# Redesigning a nanobody against a putative nickel-responsive regulator

Our target was a putative nickel-responsive regulator from Lentisphaerota.

Target sequence: MSNLVRVSLSLEHKLLDDLSSLVAGHGYENRSEYIRDLIRSQMTKQRWQSGGEVVGTLTLIYNHHQRGLTERLVEIQHDCQEQILASTHVHLSHQICAEMIMLRGQGAGIQKLANALQQLKGVYHAELAICSPGDEFLGA

Starting nanobody, numbered sequentially along the chain: QVQLVESGGGLVQAEGSLRLSCLVSGDFLDNFFAGWYRQAPGKQREFVARILVDFYIRYADSVRGRFTISKDNSKKTLYLQMGSLQPEDTAVYYCRLLSRDDYWGQGTQVTVSS

This is the structural model for those sequences.
């Protein structure tokens, strides 16, 4: 109690309902307790991913008609082109594209990149799957 | 909600140095693409330097080795240290911040005399 800070959040009605369902479904007493545990879980995941070099696959789902988004995606990929191993672009519909980008680099950088892409206007989803680069599978 | 204010421009002689600053104010939560661009009279705006997610830095070939981009998150400030300035570097310099939205500053004039 003495170390807690009060904050206010604005959420869409549907998202608030979803939060309430998650709180009840996971047996938490209140939303604040659940949100604190979500934040701690994400911080723990980030620490595990912040070590050395990893390989990851980043899948983007986005509105290809969003003004300026395609140009921004090209700029971002150019800035990290040394980390890009492969990329694939597909049209899922007239308005929706998927792009899959395989990356190798420091886990912290790749995670921050995925988080940044997810927040761009017009990006519906950015999913990052991270694994080791395979060095430990080769034996020493 | 996010406002960018450039400063540090001015008149300088060739081979001189300037440091540009870009103060970010407002709801500054996520700052994934931060950079400097410039526009000389009668030319299109061109890329100068970018820093992506504090990990990846790019420079235009014309400024590589002479300019250094940096960022101080505690001061919410983006910097461009410009050295070995030449008359060709004369332009209005803009800072840019890409997060959820794409923000541009109003620009600061840099003039390099021979």
């Amino acid at each position: 109690m003495s170390n807690l800070v009060r904050v206010s959040l604005s959420l869409e009605h549907k998202l608030l309902d979803d939060l309430s369902s998650l709180v009840a479904g996971h047996g938490y007493e209140n939303r604040s307790e659940y949100i604190r545990d979500l934040i701690r879980s994400q911080m723990t995941k980030q620490r595990w991913q912040s070590g050395g070099e990893v390989v990851g696959t980043l899948t983007l789902i986005y509105n290809h008609h969003q003004r300026g988004l395609t140009e921004r995606l090209v700029e971002i990929q150019h800035d990290c082109q040394e980390q890009i191993l492969a990329s694939t672009h597909v049209h899922l519909s007239h308005q929706i594209c998927a792009e899959m980008i395989m990356l190798r680099g420091q886990g912290a950088g790749i995670q921050k990149l995925a988080n940044a892409l997810q927040q761009l206007k017009g990006v519906y989803h950015a999913e990052l799957a991270i694994c080791s680069p395979g060095d430990e599978f080769l034996g020493a | 909600q996010v406002q960018l204010v450039e400063s540090g421009g001015g008149l300088v002689q060739a081979e001189g140095s300037l440091r540009l600053s870009c103060l970010v104010s407002g709801d500054f939560l996520d700052n994934f693409f931060a950079g400097w661009y410039r526009q000389a009279p009668g030319k299109q705006r061109e890329f100068v330097a970018r820093i992506l997610v504090d990990f990846y830095i790019r420079y235009a070939d014309s400024v590589r080795g002479r300019f250094t981009i940096s960022k101080d998150n505690s001061k919410k400030t983006l910097y461009l240290q410009m050295g070995s300035l030449q008359p060709e570097d004369t332009a209005v310099y803009y800072c840019r911040l890409l997060s959820r939205d794409d923000y541009w500053g109003q620009g600061t004039q840099v003039t390099v005399s021979s």

The structures and binding effects you will meet here, however plausible, were all computed rather than measured.

## Round 1

We began with three mutations in the nanobody: Asp30 to Thr in CDR1, and Arg96 to Leu and Asp102 to Asn in CDR3. Together they were predicted to impair binding.

Consider the charges. Arg96 had formed a salt bridge with the target's Glu75, and Asp102 another with its Arg72, while Asp30 only grazed its Gln119. The variant could not be placed with confidence, plausibly because neutral side chains cannot supply those bridges. The starting design remained our template, the best design so far.

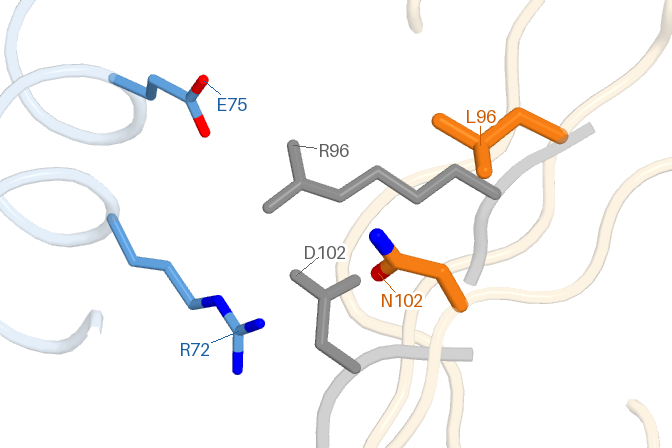
Asp102 to Asn and Arg96 to Leu near target Arg72 and Glu75, with old side chains gray, new ones orange and target residues blue. The close-ups each come from a single predicted structure, whose polar contacts are dashed; the description keeps to bonds found in a majority of the models.

## Round 2

Changing Phe33 to Leu in CDR1 and Arg58 to Leu in CDR2 was predicted to be damaging.

Phe33 had rested against Glu75 and Ile76 on a target helix, and Arg58 against nearby Asp79. Leucine offers neither a broad ring nor a positive charge for this acidic stretch. Either loss could have mattered, but no reliable pose emerged, and we kept the template.

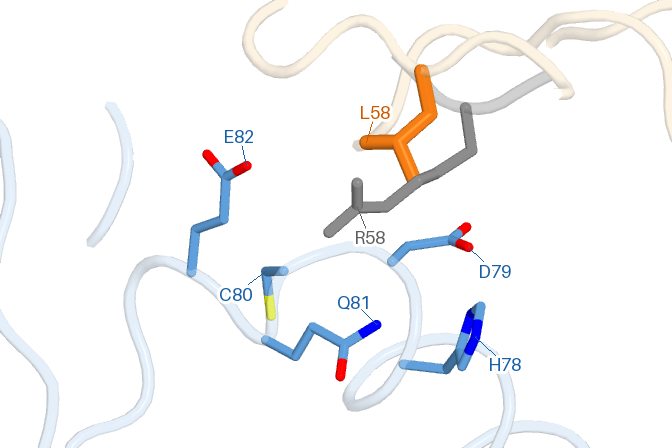
Arg58 to Leu beside target His78, Asp79, Cys80, Gln81 and Glu82.

## Round 3

Next came Val53 to Thr and Phe55 to Asp in CDR2, with Ser99 to Ala in CDR3. These were predicted to be tolerated, leaving binding about the same.

Val53 had packed against target Lys112 and Leu113, and Phe55 against target Gln106, Ala108, Gly109 and Lys112. Their polar replacements made only glancing contacts. But the nanobody shifted: Asp30 gained a salt bridge to target Lys112, and the Ala99 backbone hydrogen-bonded to target Arg72. New polar contacts apparently offset lost packing, and the template stayed.

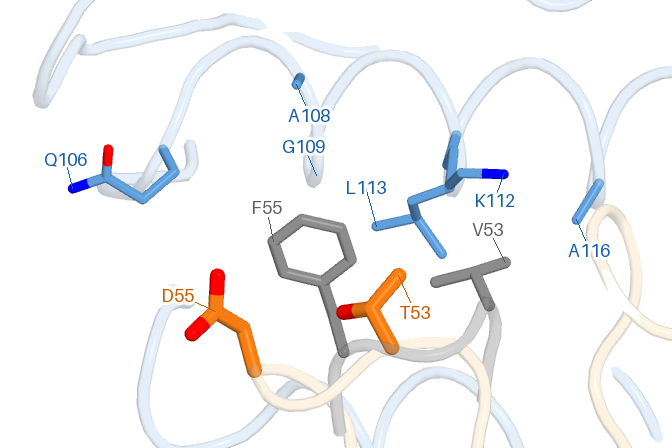
Phe55 to Asp and Val53 to Thr, with target Gln106, Gly109, Lys112 and Leu113.

## Round 4

With Ser99 to Ala and Asp102 to Gly, both in CDR3, the nanobody was predicted to bind far worse.

Ser99 had merely brushed target Gln119 and Leu120, and alanine there had just been part of a tolerated set. Suspicion therefore fell on Gly102, which has no side chain to pair with target Arg72 and may also loosen the loop. The variant had no dependable pose and was dropped.

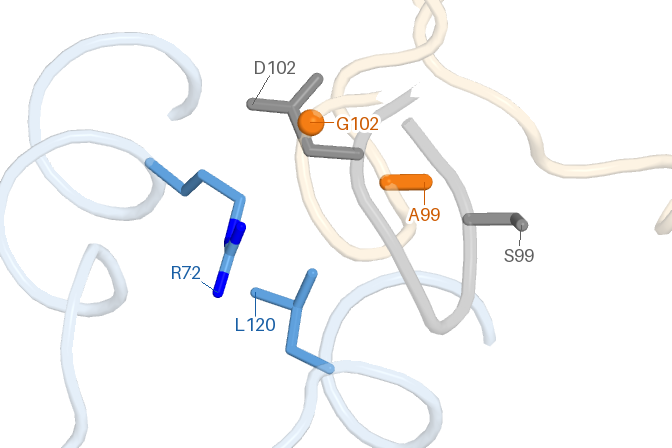
Ser99 to Ala and Asp102 to Gly near target Arg72 and Leu120.

## Round 5

Asn31 to Ser in CDR1, paired with Leu98 to Ile in CDR3, was predicted to improve binding.

Position 31 made no lasting contact before or after. Leu98 had touched target Arg72 and Leu120, whereas isoleucine, which branches closer to the backbone, kept only Arg72. Meanwhile, the nanobody's Arg96 no longer sat close to that arginine. Less repulsion may have helped, though the contacts gave no firm explanation. Both mutations entered the template.

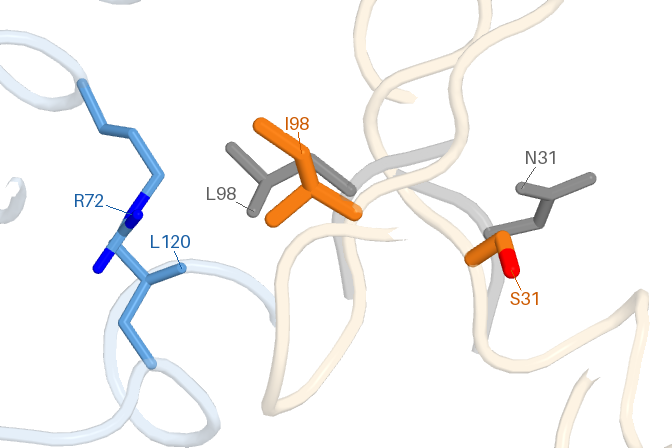
Leu98 to Ile and Asn31 to Ser, with target Arg72 and Leu120.

## Round 6

We then changed two CDR2 neighbors, Phe55 to Gln and Tyr56 to Phe. The pair was predicted to diminish binding.

Without its hydroxyl, the ring at 56 still lay against target Cys80 and Gln83. Gln55, however, only skimmed target Gln106 and Gly109, where phenylalanine had packed broadly. Giving up that packing without gaining a hydrogen bond may have been costly, although the hydroxyl could also have mattered. Neither mutation was kept.

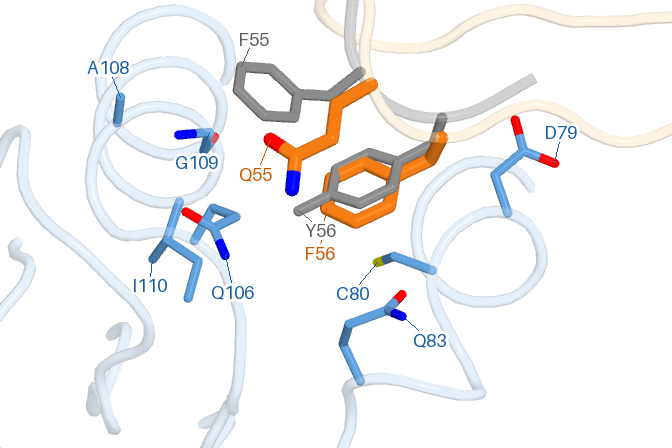
Tyr56 to Phe and Phe55 to Gln, with target Cys80, Gln83, Gln106 and Gly109.

## Round 7

This round combined Phe32 to Val and Phe33 to Asn in CDR1 with Arg58 to Asn in CDR2. It was predicted to destabilize the complex severely.

Val32 preserved the template's contacts with target Ile76, Ala116 and Leu120. Asn33 exchanged packing against target Ile76 for a hydrogen bond to Asp79, and position 58 moved its hydrogen bond from the target's His78 backbone to that of Asp79. Further polar contacts formed with target Glu75, yet these perhaps could not repay the loss of two rings and a charge. The template stood.

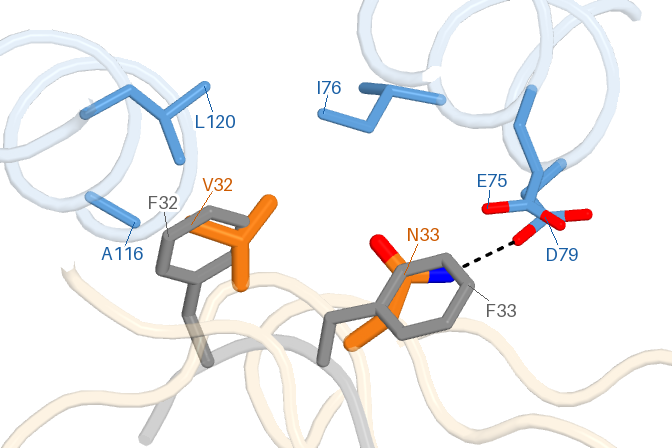
Phe32 to Val and Phe33 to Asn among target Glu75, Ile76, Asp79, Ala116 and Leu120.

## Round 8

Phe55 to Asn in CDR2 and Ser99 to Pro in CDR3 were together predicted to be highly damaging.

Asparagine is probably too short to cover the target surface from Gln106 to Lys112 as the ring had. Proline restricts the backbone, here right beside the nanobody's Arg100, whose main chain bonded to target Lys121. With no trustworthy pose, both explanations remained guesses, and we discarded the pair.

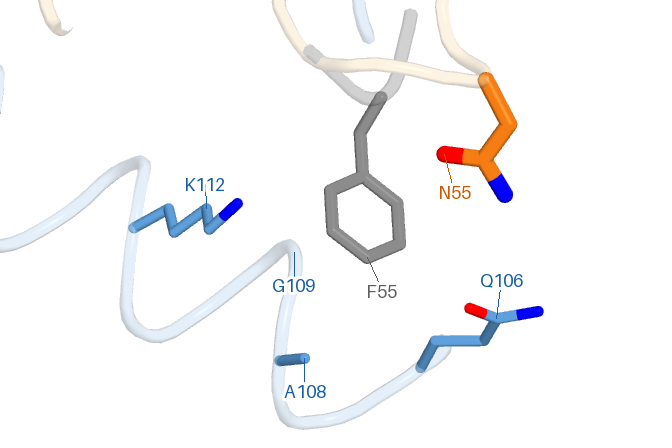
Phe55 to Asn, overlaid on the template's pose, with target Gln106, Ala108, Gly109 and Lys112.

## Round 9

A variant carrying Asp54 to Tyr and Arg58 to Lys, both in CDR2, was predicted to bind much worse.

Asp54 had hardly reached target Lys112. Arg58 had lain along target His78 and Asp79, hydrogen-bonding to the His78 backbone. Lysine keeps the charge but lacks arginine's flat, multi-donor group, while tyrosine adds bulk and removes a negative charge. Either might explain why no convincing pose appeared. The template was unchanged.

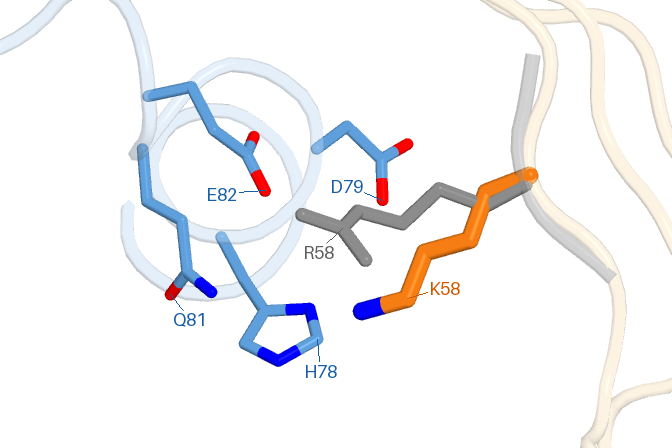
Arg58 to Lys, overlaid on the template's pose, with target His78, Asp79, Gln81 and Glu82.

## Round 10

Here Val53 to Thr in CDR2 joined Asp102 to Gly in CDR3, and the combination was predicted to impair binding sharply.

Val53 had leaned on target Lys112, and Asp102 only lightly touched target Arg72 in this template, so the contacts hardly explained so large an effect. Still, both variants containing Gly102 lacked a reliable pose, which pointed toward the glycine. We retained the template.

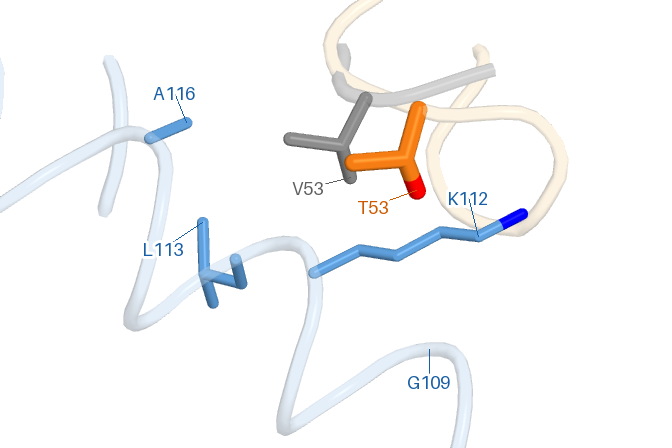
Val53 to Thr beside target Gly109, Lys112, Leu113 and Ala116.

## Round 11

The next set was Asp30 to Glu in CDR1, with Ser99 to Gly and Arg100 to Phe in CDR3. It was predicted to destabilize the complex.

Phe100 kept both the packing and the main-chain hydrogen bond with target Lys121, and Gly99 remained peripheral. Glu30 lost a faint contact with target Gln119. Elsewhere, the nanobody's Phe32 came away from target Ile76 and Leu120, so the cost may have been indirect, but no clear cause emerged. The set was left behind.

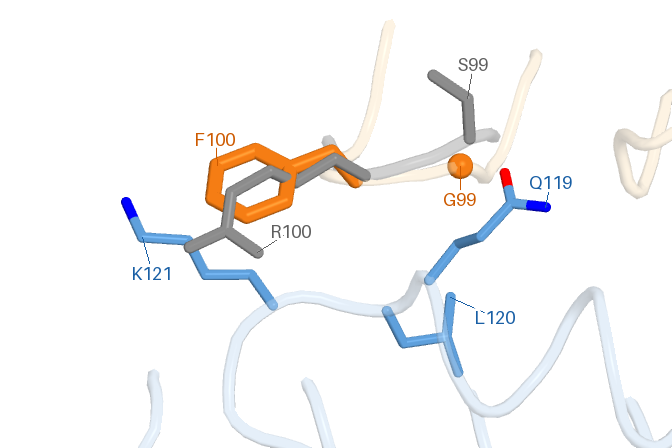
Arg100 to Phe and Ser99 to Gly near target Gln119, Leu120 and Lys121.

## Round 12

Mutating Arg50 to Gly in CDR2 and Ile98 to Gln in CDR3 was predicted to diminish binding greatly.

Glycine removed the side chain that had formed a salt bridge with target Asp79, and glutamine put an amide where a hydrocarbon had met target Arg72. Two holds on the same helix were probably weakened at once. The variant found no well-defined pose, so the template carried on.

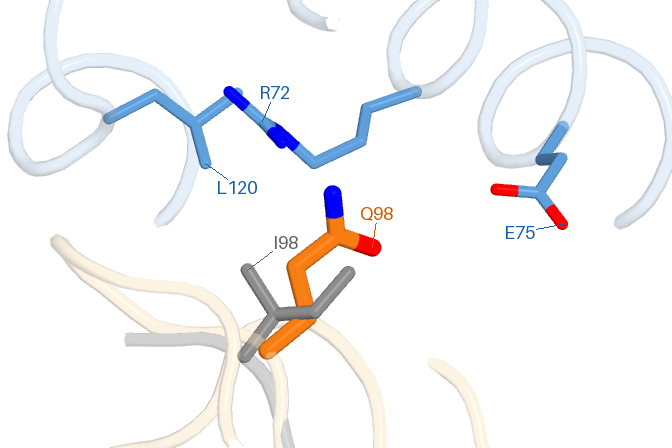
Ile98 to Gln, overlaid on the template's pose, with target Arg72, Glu75 and Leu120.

## Round 13

Now each loop received a mutation: Ser31 to Asp, Phe55 to Gln and Ser99 to Ala. The trio was predicted to boost binding.

Where serine had made no stable contact, Asp31 formed a salt bridge with target Lys112, and its neighbor Asp30 joined in. Gln55 traded the ring's broad coverage for packing on target Gln106 and a hydrogen bond to its backbone, a bond absent in round 6. Ala99 stayed marginal, and the nanobody's Phe32 moved from target Ile76, Ala116 and Leu120 to Gln119. The new polar contacts plausibly outweighed the lost packing, though no mutation was tested alone. This became the template.

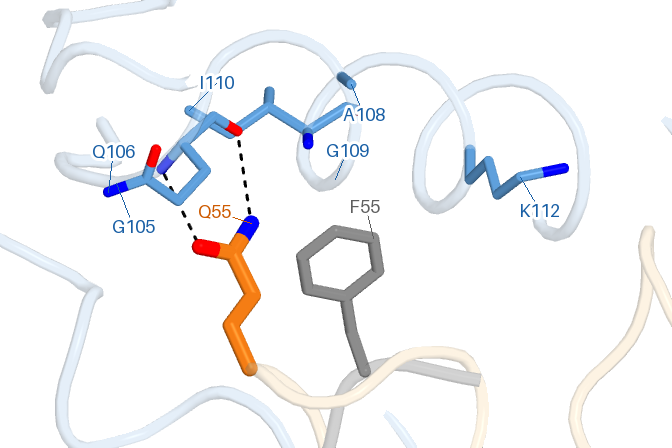
Phe55 to Gln beside target Gly105, Gln106, Ala108, Gly109 and Lys112.

## Round 14

Phe33 to Tyr in CDR1, along with Leu52 to Phe and Tyr56 to Asp in CDR2, was predicted to be severely damaging.

All three original side chains had converged on target Leu113. On the target, Phe33 also covered Ile76, Asp79 and Ala116, Leu52 met Lys112 and Ala116, and Tyr56 reached Cys80, Gln83 and Gly109. Adding a hydroxyl, bulk and a charge probably disrupted this largely hydrophobic cluster. No credible pose remained, and we kept the template.

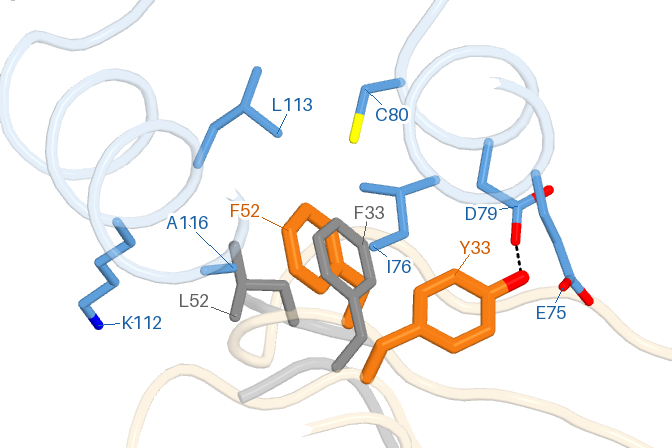
Phe33 to Tyr and Leu52 to Phe among target Ile76, Asp79, Lys112, Leu113 and Ala116.

## Round 15

We turned to Phe32 to Ser in CDR1 and Val53 to Thr in CDR2. This pair was predicted to be advantageous.

By now Phe32 rested only against target Gln119, and serine replaced that contact with a hydrogen bond. Threonine, shaped much like valine, stayed against target Lys112. Small hydroxyl-bearing side chains may suit these polar partners better, though we could not divide the credit. Both were carried forward.

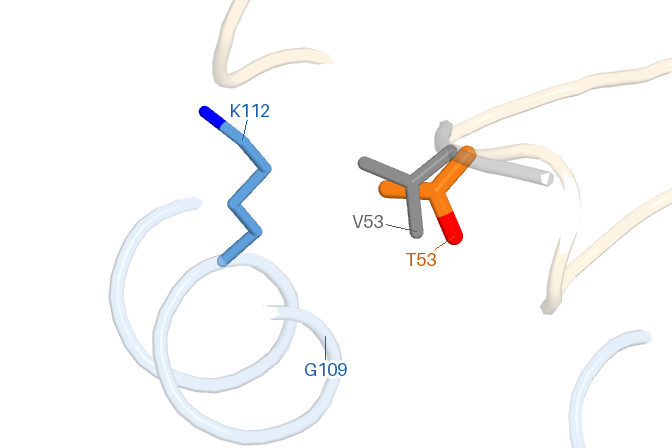
Val53 to Thr beside target Gly109 and Lys112.

## Round 16

With Arg50 to Asn in CDR2 and Ala99 to Val in CDR3, the design was predicted to bind far worse.

Arg50 had formed salt bridges with both Glu75 and Asp79 of the target, whereas the shorter, neutral asparagine reached only Asp79, with a hydrogen bond. Val99 made little contact. New bridges, from nanobody Arg58 to target Asp79 and nanobody Asp101 to target Arg72, apparently could not compensate. The template stayed.

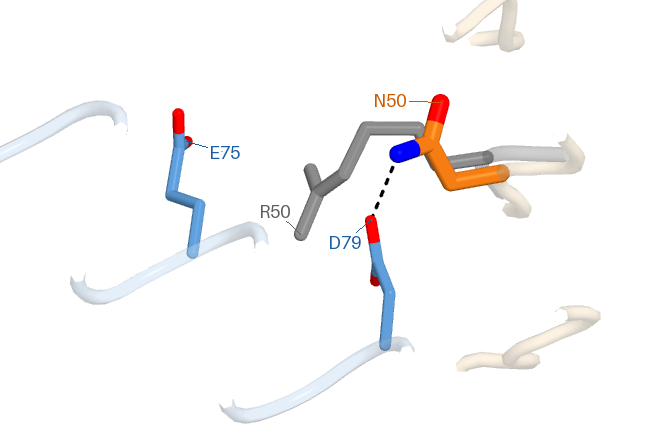
Arg50 to Asn facing target Glu75 and Asp79.

## What the predictions favored

The best design came from round 15 and was predicted to bind far better than the start, with a confidently modelled interface. It carried Asn31 to Asp, Phe32 to Ser, Val53 to Thr, Phe55 to Gln, Leu98 to Ile and Ser99 to Ala.

Final sequence: QVQLVESGGGLVQAEGSLRLSCLVSGDFLDDSFAGWYRQAPGKQREFVARILTDQYIRYADSVRGRFTISKDNSKKTLYLQMGSLQPEDTAVYYCRLIARDDYWGQGTQVTVSS

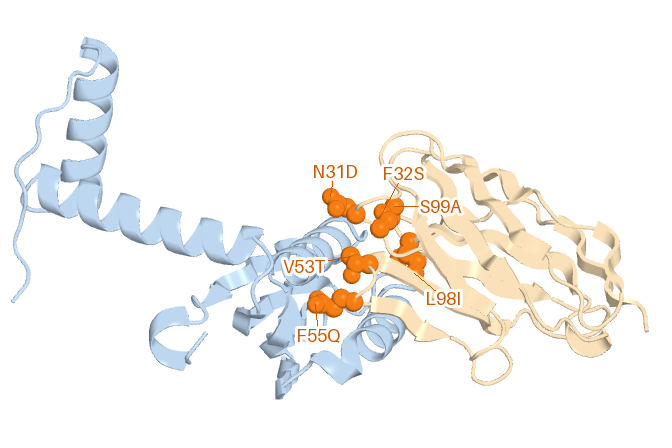
The final complex, with the target pale blue, the nanobody pale orange and side chains that differ from the start as orange spheres.

So what did this target want? The predictions favored a hydrophobic center, with the nanobody's Phe33, Leu52 and Tyr56 covering target Ile76, Cys80, Leu113 and Ala116. Around it they favored complementary charges: Arg50 and Arg96 facing the target's acidic Glu75 and Asp79 patch, Asp30 and Asp31 facing its Lys112, and Asp102 facing its Arg72. Arg58 and Ile98 added packing along the target's Arg72 to Asp79 stretch.

At the edges, polar side chains were favored when they found partners, as Ser32 did with target Gln119 and Gln55 with the target's Gln106 backbone. Context mattered, since Gln55 and Thr53 each appeared in both gains and losses.

Because mutations always came in groups, the warnings remained inferences. The predictions argued against removing the charges at nanobody positions 50 and 102, replacing Arg58, putting proline at 99, or making the hydrophobic center smaller, bulkier or more polar.